A cysteine in a loop, followed by a proline and the start of a helix, marks the site on the target, the sulfurtransferase TusA from Alphaproteobacteria. The binder is a 93-residue minibinder that meets this site with its third and fourth helices. All structures and binding changes described here are computed, and none is measured.

Target sequence: MKYAVENKEIILDTSGTECPIPVLKARKLSQNLKDGCIVKVIATDPLAEVDFKHYCEQSQYIYLDCKKEKEKFIIRYKFKKKSS

Starting binder, the first lead: GLPFSYNIKGMSLEELIKVLERDARIAFEARDAKELWEEFEKLLKRLPRSLRAELAEDFKIFLMLFYYTLEERDYDLAIRRLKNFVKYVEEQQ

The two are predicted to dock like this:
Amino acid sequence: MKYAVENKEIILDTSGTECPIPVLKARKLSQNLKDGCIVKVIATDPLAEVDFKHYCEQSQYIYLDCKKEKEKFIIRYKFKKKSS
Amino acid sequence: GLPFSYNIKGMSLEELIKVLERDARIAFEARDAKELWEEFEKLLKRLPRSLRAELAEDFKIFLMLFYYTLEERDYDLAIRRLKNFVKYVEEQQ
């Protein structure tokens, strides 16, 4: 899995994939994340926004926002490690 | 819509596949959608039967997303999402 760090954010590019793939990539990324980091997901599937809201709710992460930039959706959420 | 509330923590892959089949059967029977059910069954048979912990976690995420797709009654999308998931699983082999 490839990602880049930008301004304390971890960038996950899922362009060209369809759900559920963007969320599955985020699940794999979570294995290497530090508690409290911000994940910035780049997506081209318009359904990714709602899928990440569900993913954050189920995983107890903090969903932040989704912005459309040209032909892409930029989704941000705060990763939280499970307590205990 | 109801939140996803299945107690699937600790389930084996075989148990997770049964949950997926159950949820899909409910939805496709409600639509009397024999052709969609047949397509679903073909896709379901392509899933591996061996237990792997990471695959189980992937399946749990998919089940949650699949549940909300069925809640929206978008059954064509549900089939497309299953197709994408099956392809993903095959690539993990």
């Amino acid at each position: 899995m490839k990602y880049a760090v930008e301004n304390k954010e971890i960038i996950l590019d899922t362009s060209g994939t369809e759900c559920p793939i963007p969320v599955l990539k985020a699940r794999k990324l979570s294995q290497n994340l530090k508690d409290g980091c911000i994940v910035k997901v780049i997506a081209t599937d318009p359904l990714a926004e709602v899928d990440f809201k569900h993913y954050c709710e189920q995983s107890q992460y903090i969903y932040l926002d989704c912005k459309k930039e040209k032909e892409k959706f930029i989704i941000r959420y705060k990763f939280k490690k499970k307590s205990s | 819509g109801l939140p996803f509330s299945y107690n699937i923590k600790g389930m084996s892959l075989e148990e997770l596949i049964k949950v997926l089949e159950r949820d899909a059967r409910i939805a496709f029977e409600a639509r009397d959608a024999k052709e969609l059910w047949e397509e679903f069954e073909k896709l379901l048979k392509r899933l591996p039967r061996s237990l792997r912990a990471e695959l189980a976690e992937d399946f749990k995420i998919f089940l949650m997303l699949f549940y909300y797709t069925l809640e929206e009654r978008d059954y064509d999308l549900a089939i497309r999402r299953l197709k994408n998931f099956v392809k993903y699983v095959e690539e993990q082999q």

Target residues are labelled as such, and all other residues belong to the binder.

## Round 1: K42R, Y68A

K42R changes a lysine with no steady target contact, and Y68A removes a ring resting on target His54. The variant is predicted to be strongly affinity-lowering. Ala68 still reaches that histidine, and Arg42 stays off the interface. The smaller side chain may cover the histidine less well, though neither mutation is tested alone.

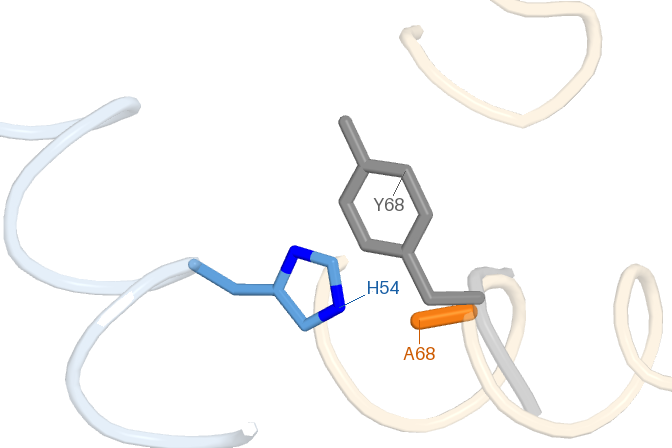
Y68A beside target His54, with the old side chain gray, the new one orange and target residues blue. Only one of the repeated predictions is pictured each time, with dashes for its possible hydrogen bonds; only those that persist from model to model count as bonds in the text.

## Round 2: E54A, L65I, Y88L

Glu54 forms a salt bridge with target Arg27, Leu65 sits against target Pro20, Val23 and Asp51, and Tyr88 lies along target Ile21, Leu24 and Lys28, hydrogen-bonding to the lysine. For the E54A/L65I/Y88L variant, predicted affinity declines steeply. The complex cannot be modelled reliably, so the new contacts and the cause remain unknown.

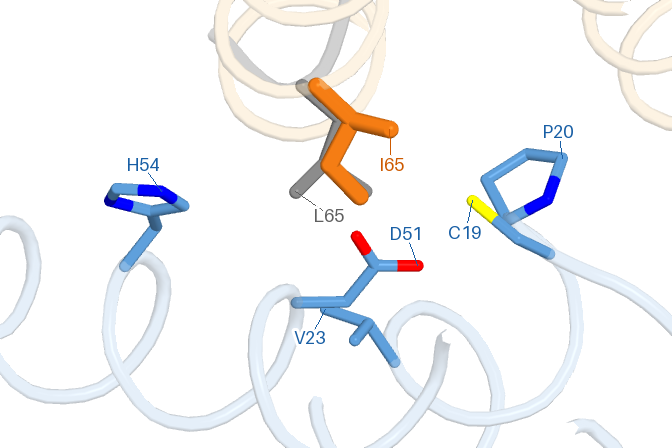
L65I near target Pro20, Val23 and Asp51.

## Round 3: E54W, I61L, M64I

E54W removes the same salt bridge, while I61L alters a residue nestled among target Val23, Leu24, Arg27 and Tyr55, and M64I one spanning target His54, Tyr55 and Gln58. With these mutations, the binder is expected to bind much less strongly. Trp54 leans on target Lys28 and Leu61 keeps all four partners, but Ile64 reaches only target Gln58. Leu65 and Phe85 both lose target Pro20, suggesting that the disturbance spreads across the interface.

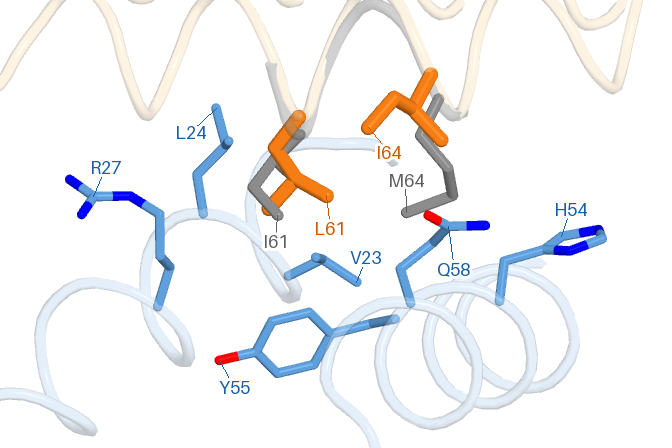
I61L and M64I among target Val23, Leu24, His54, Tyr55 and Gln58.

## Round 4: D58K, F85Q, Q92N

Asp58 pairs with target Arg27 and touches target Leu24, Phe85 covers target Pro20 and Leu24, and Gln92 hydrogen-bonds to target Lys28. The predicted effect of D58K/F85Q/Q92N on binding is strongly negative. No dependable pose emerges. Plausibly, the new lysine repels the target's arginine and glutamine suits the nonpolar patch poorly.

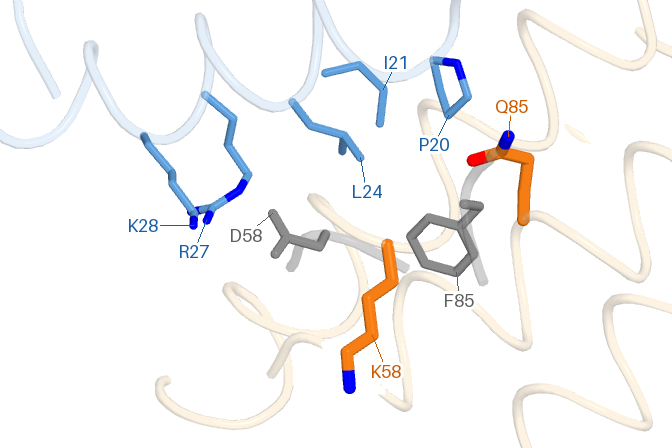
F85Q and D58K laid onto the lead's pose, near target Pro20, Leu24 and Arg27.

## Round 5: I61M, M64N

I61M and M64N change the two residues that share target Tyr55. Judged against the current lead, they confer greatly diminished predicted binding. Met61 retains the isoleucine's partners, but Asn64 keeps only target Gln58, and Asp58 loses target Leu24. A short side chain at position 64 probably cannot span the target's two aromatic rings.

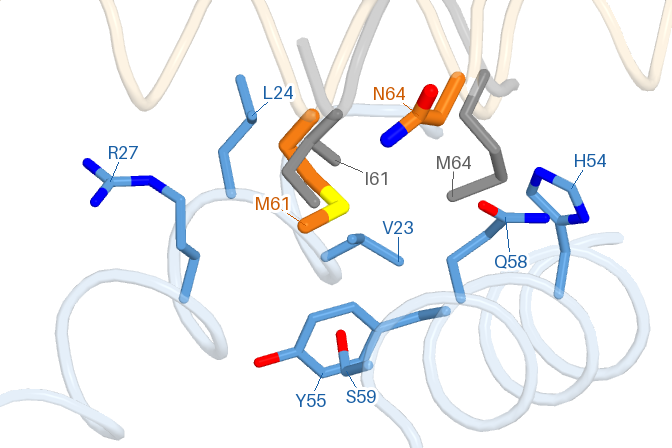
I61M and M64N near target Val23, Leu24, His54, Tyr55 and Gln58.

## Round 6: I61M, M64I

The same two residues flanking target Tyr55 now receive I61M and M64I. The variant is predicted to be affinity-lowering. Met61 misses target Arg27, and Ile64 again touches only target Gln58. The loss is milder than in round 5, which differs only at position 64, so a nonpolar residue appears preferable to asparagine there.

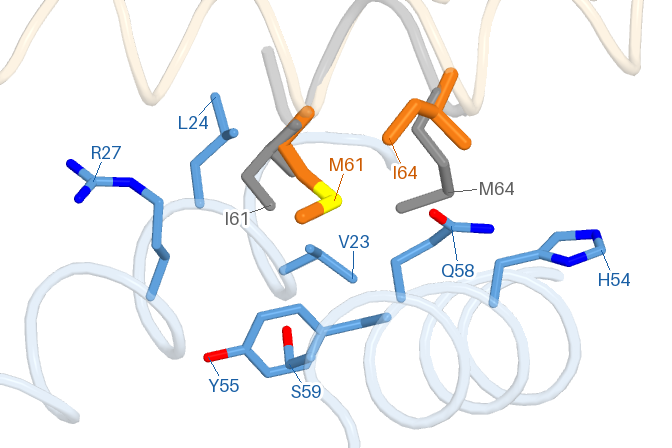
I61M and M64I near target Leu24, Arg27, His54, Tyr55 and Gln58.

## Round 7: F85K, Y88F

F85K replaces the ring over target Pro20 and Leu24, and Y88F removes the hydroxyl that can bond to target Lys28. For this variant, computed affinity declines sharply. The binder cannot be placed with confidence. Burying a charge against the nonpolar patch is a likely cost, although the two mutations are not separated.

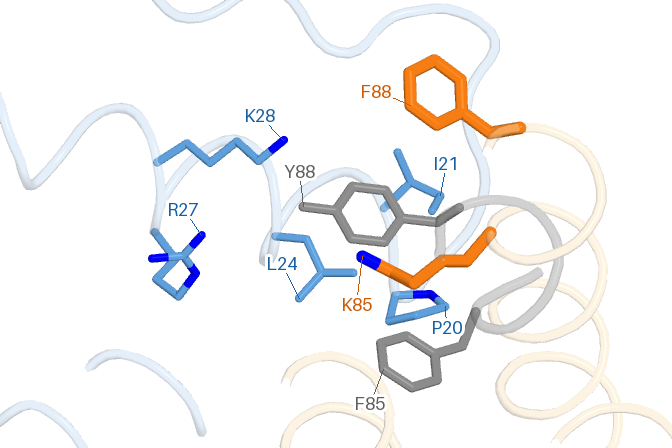
Y88F and F85K laid onto the lead's pose, near target Pro20, Ile21, Leu24 and Lys28.

## Round 8: F4L, D58G, L65I

Phe4 grazes target Gln58, Asp58 pairs with target Arg27, and Leu65 lies against target Pro20, Val23 and Asp51. Given F4L, D58G and L65I, the binder is expected to bind far less strongly. Leu4 has no steady contact, Gly58 only brushes target Leu24, and Ile65 adds target Cys19. Glu54 switches to target Lys28, Phe62 loses target Pro20, and Tyr88 loses its hydrogen bond. Target Arg27 is left without either salt bridge, and glycine may also loosen the helix.

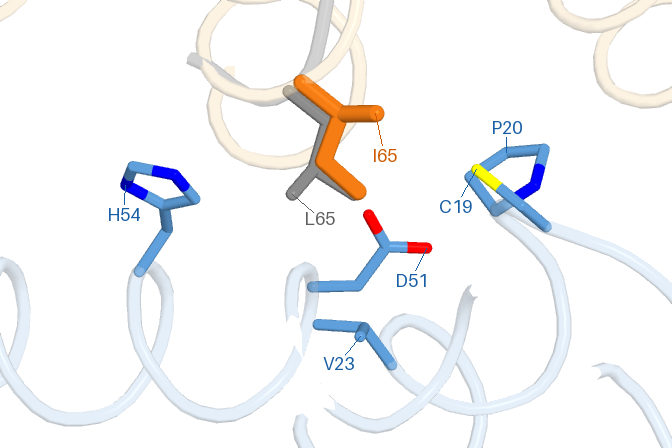
L65I near target Cys19, Pro20, Val23 and Asp51.

## Round 9: F4A, D58W, L65I

F4A, D58W and L65I revisit those three positions, which face target Gln58, Arg27 and Pro20 respectively. The modelled effect on binding is strongly negative. The pose is too uncertain to assign contacts. Tryptophan cannot replace the aspartate's charge and may crowd the site, but L65I could also contribute.

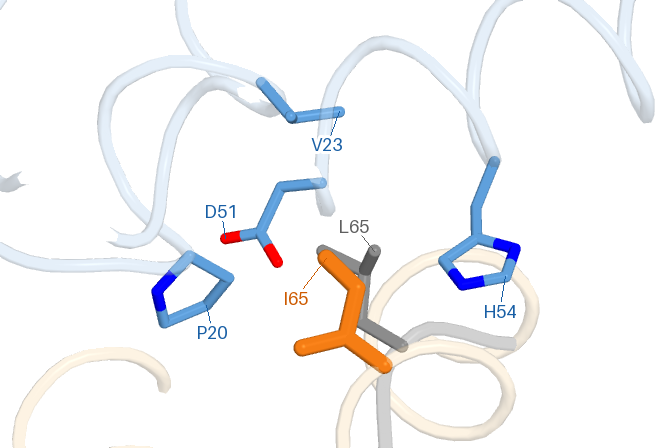
L65I near target Pro20, Val23, Asp51 and His54.

## Round 10: F62Y, L77Y

F62Y and L77Y place tyrosines where Phe62 touches target Pro20 and Leu77 touches target Leu47. Against the current lead, the pair confers much weaker predicted binding. Tyr77 keeps its partner, while Tyr62 scarcely reaches the proline. The added bulk may fit poorly, but these small contact changes do not explain so large a loss.

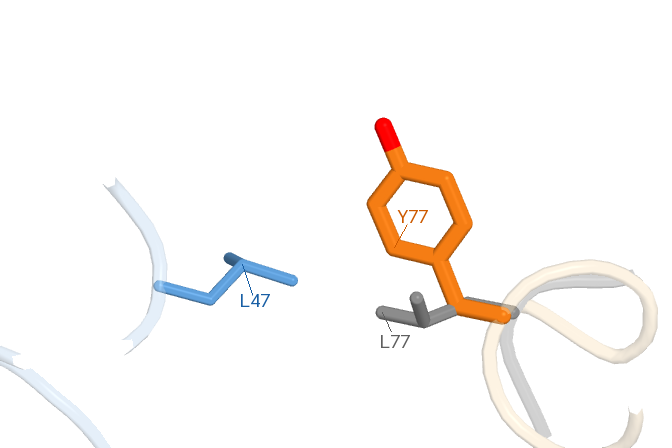
L77Y beside target Leu47.

## Round 11: E54A, L65K, R81Y

E54A removes a salt bridge to target Arg27, and L65K alters the leucine against target Pro20 and Val23. R81Y replaces an arginine that touches target Cys19 and pairs with target Asp51. The variant is predicted to be strongly affinity-lowering. No trustworthy pose is found. A lysine amid nonpolar packing is one plausible cause.

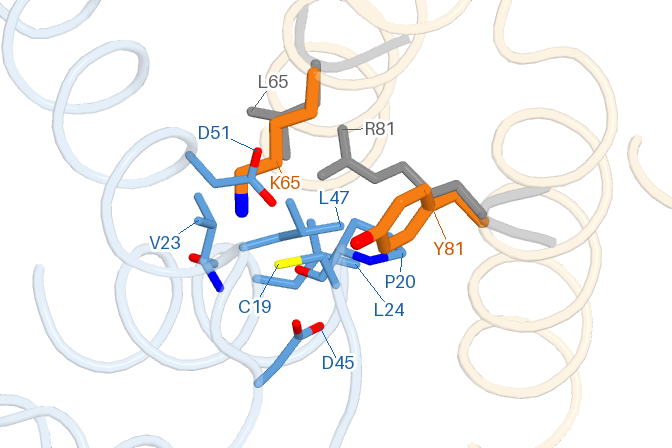
L65K and R81Y laid onto the lead's pose, near target Cys19, Pro20, Val23 and Asp51.

## Round 12: F4W, D58E, R81H

F4W enlarges the residue skimming target Gln58, while D58E and R81H change the partners of target Arg27 and Asp51. For this variant, predicted affinity declines. Trp4 makes no steady contact, and His81 touches target Cys19 and Pro20 and hydrogen-bonds to target Asp51. Neither Glu58 nor Glu54 pairs with target Arg27, and Ile61 and Phe62 lose target Val23 and Pro20 respectively. Charge alone seems insufficient at position 58, where length may matter too.

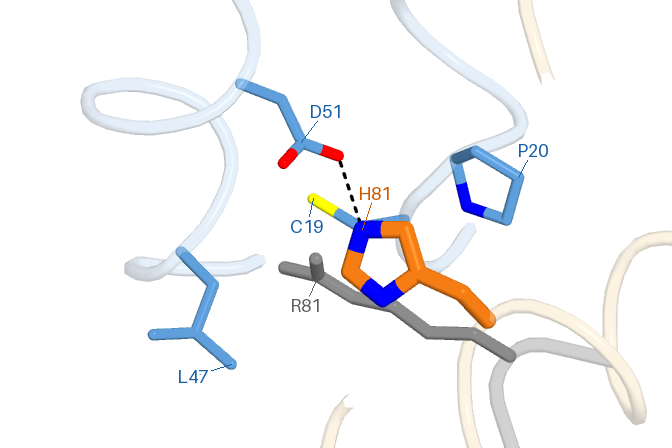
R81H near target Cys19, Pro20, Leu47 and Asp51.

## Round 13: F4T, Y68L

F4T and Y68L replace the rings lying near target Gln58 and against target His54. So mutated, the binder is expected to bind much less strongly. Thr4 has no steady contact, and Leu68 still meets the histidine. The contacts offer little explanation.

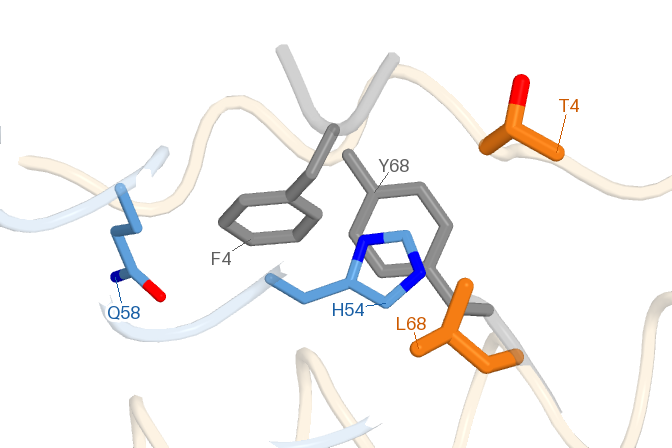
Y68L and F4T with target His54 and Gln58.

## Round 14: P48R, L77A, R81A

P48R changes a second-helix proline away from the interface. L77A trims the contact with target Leu47, and R81A trims the arginine that touches target Cys19 and pairs with target Asp51. The predicted effect on binding is positive, and this variant becomes the current lead.

Ala81 still touches the cysteine, Ala77 only grazes the leucine, and Arg48 stays clear of the target. The Arg81 salt bridge is gone, as is that of Glu54, so the contacts do not explain the gain. Alanines may relieve crowding, or replacing proline may steady the helix.

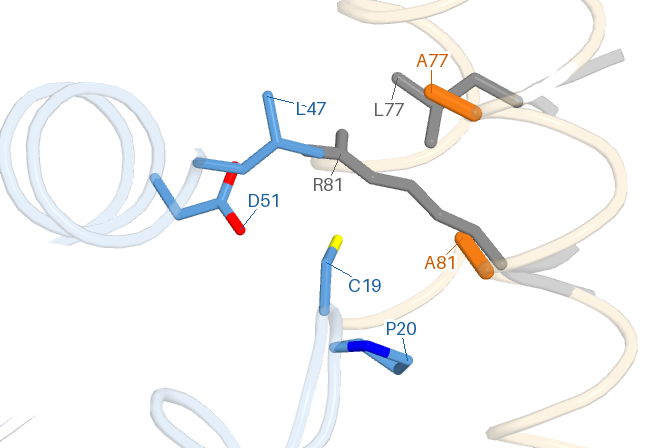
R81A and L77A near target Cys19, Leu47 and Asp51.

## Round 15: F4Y, Y68S, Y88Q

In the new lead, Phe4 has no steady contact, Tyr68 rests on target His54, and Tyr88 touches target Ile21 and Leu24 and bonds to target Lys28. Judged against it, F4Y/Y68S/Y88Q confers essentially no change in predicted binding, and is not carried forward. Tyr4 stays off the target, Ser68 touches and hydrogen-bonds to the histidine, and Gln88 keeps only target Ile21. The new bond may offset lost packing, and neither original tyrosine appears indispensable here.

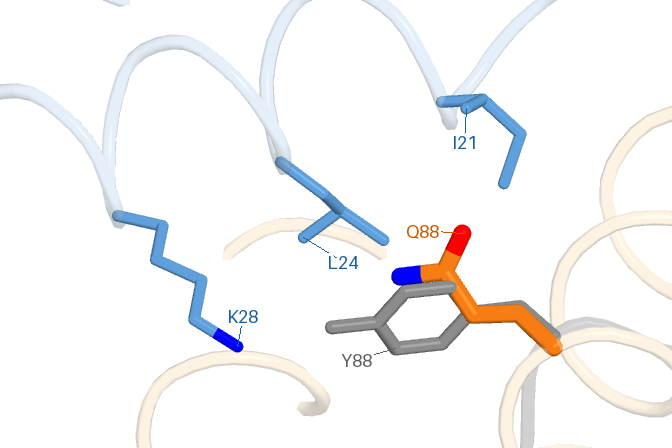
Y88Q near target Ile21, Leu24 and Lys28.

## Round 16: R80K, N84F, Y88F

Arg80 brushes target Cys19, Asn84 hydrogen-bonds to that residue's backbone, and Tyr88 bonds to target Lys28. Variant R80K/N84F/Y88F is predicted to be roughly affinity-preserving, so the lead stands. Lys80 forms a salt bridge with target Glu18, Phe84 lies against target Glu18 and Ile21, and Phe88 keeps target Ile21 and Leu24. These gains may balance the two lost hydrogen bonds. The tolerance of Phe88 points to F85K as the likelier problem in round 7.

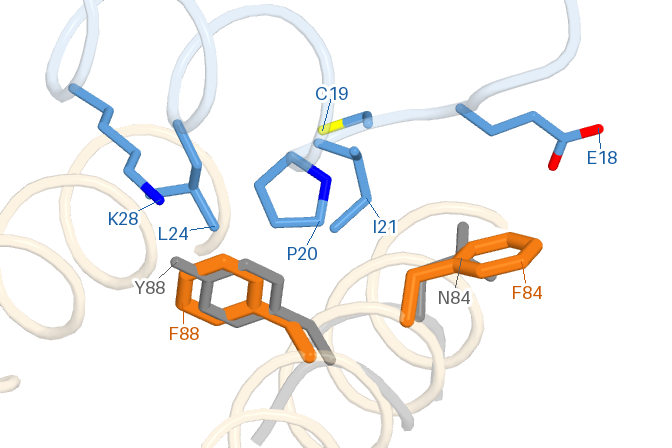
N84F and Y88F near target Glu18, Cys19, Ile21, Leu24 and Lys28.

## Round 17: Y68S, N84D

Y68S replaces the ring on target His54, and N84D the amide bonded to the backbone of target Cys19. For this variant, computed affinity declines. Ser68 again bonds to the histidine, while Asp84 loses the backbone bond and sits near target Glu18. Tyr88 gains packing against target Lys28, and Glu57 loses it against target Arg27. Since Ser68 is tolerated in round 15, albeit with other mutations, repulsion between the two acids is the likelier cause.

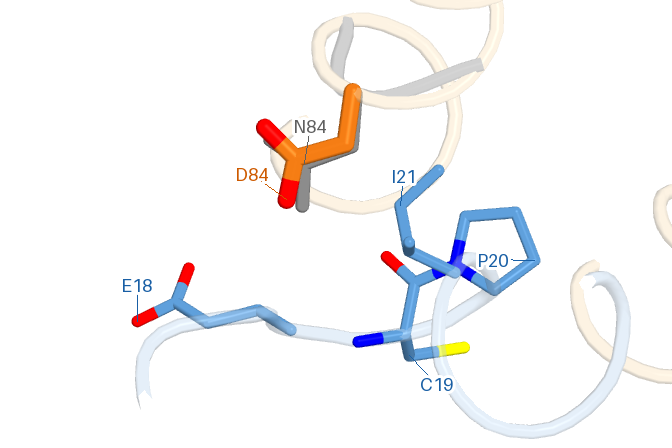
N84D near target Glu18 and Cys19.

## Round 18: A33I, E54D

A33I enlarges a second-helix residue and E54D shortens a third-helix acid, neither of which steadily contacts the target in the current lead. With both mutations, the binder is expected to bind more strongly, and the variant takes the lead.

Asp54 forms salt bridges with target Arg27 and Lys28, a backbone hydrogen bond with the arginine and a hydrogen bond with target Gln31. Asp58 also gains a salt bridge to target Lys28. The shorter acid probably fits this basic patch better, although Ile33, still off the interface, may help through the fold.

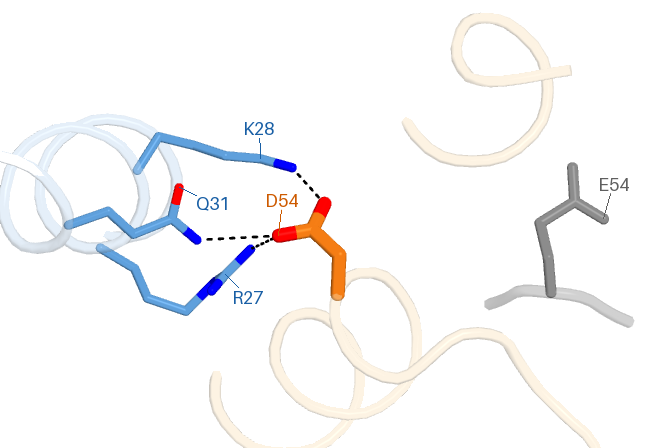
E54D near target Arg27, Lys28 and Gln31, with the old binder laid onto the new pose.

## Round 19: E57Y, Y68F, N84Y

Glu57 lies against target Arg27, Tyr68 against target His54, and Asn84 bonds to the backbone of target Cys19. The predicted effect of E57Y/Y68F/N84Y on binding is negative. Tyr57 and Phe68 keep their partners, and Tyr84 instead touches and hydrogen-bonds to target Glu18. Asp54 loses its backbone bond to target Arg27, so disturbance of the basic patch may contribute.

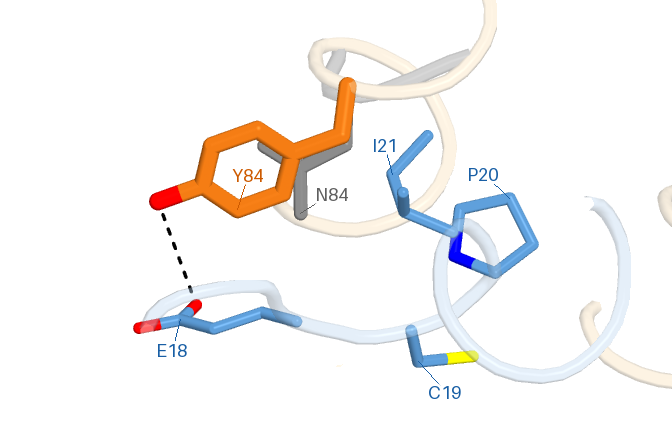
N84Y near target Glu18, Cys19 and Ile21.

## What the predictions favor

The best design is the lead from round 18, carrying A33I, P48R, E54D, L77A and R81A. It is predicted to bind more strongly than the starting binder, with a confidently modelled interface.

Final sequence: GLPFSYNIKGMSLEELIKVLERDARIAFEARDIKELWEEFEKLLKRLRRSLRADLAEDFKIFLMLFYYTLEERDYDAAIRALKNFVKYVEEQQ

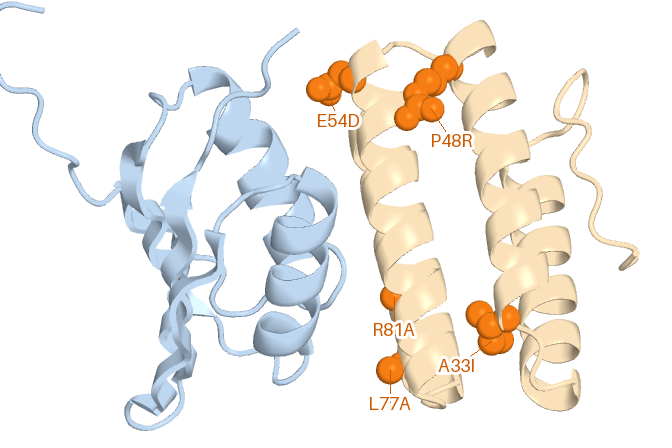
The final complex, with the target pale blue, the binder pale orange and side chains that differ from the start as orange spheres.

The predictions favor a nonpolar core of Ile61, Phe62, Leu65 and Phe85 over target Pro20, Val23 and Leu24, with the long Met64 reaching target His54 and Gln58. Beside it, they favor short acids at positions 54 and 58, facing target Arg27 and Lys28. Near target Cys19 and Leu47, small residues suffice at positions 77 and 81, and no salt bridge to target Asp51 seems necessary.

The rim is more permissive. The best design keeps Tyr68 on target His54, Asn84 bonded to the target's loop backbone, and Tyr88 on target Ile21 and Leu24, but some combinations replace them without predicted loss. Because every round combines mutations, individual preferences remain inferences. The predictions argue against polar or charged residues in the core, shortening Met64, replacing Asp58, and placing an acid at position 84 beside target Glu18.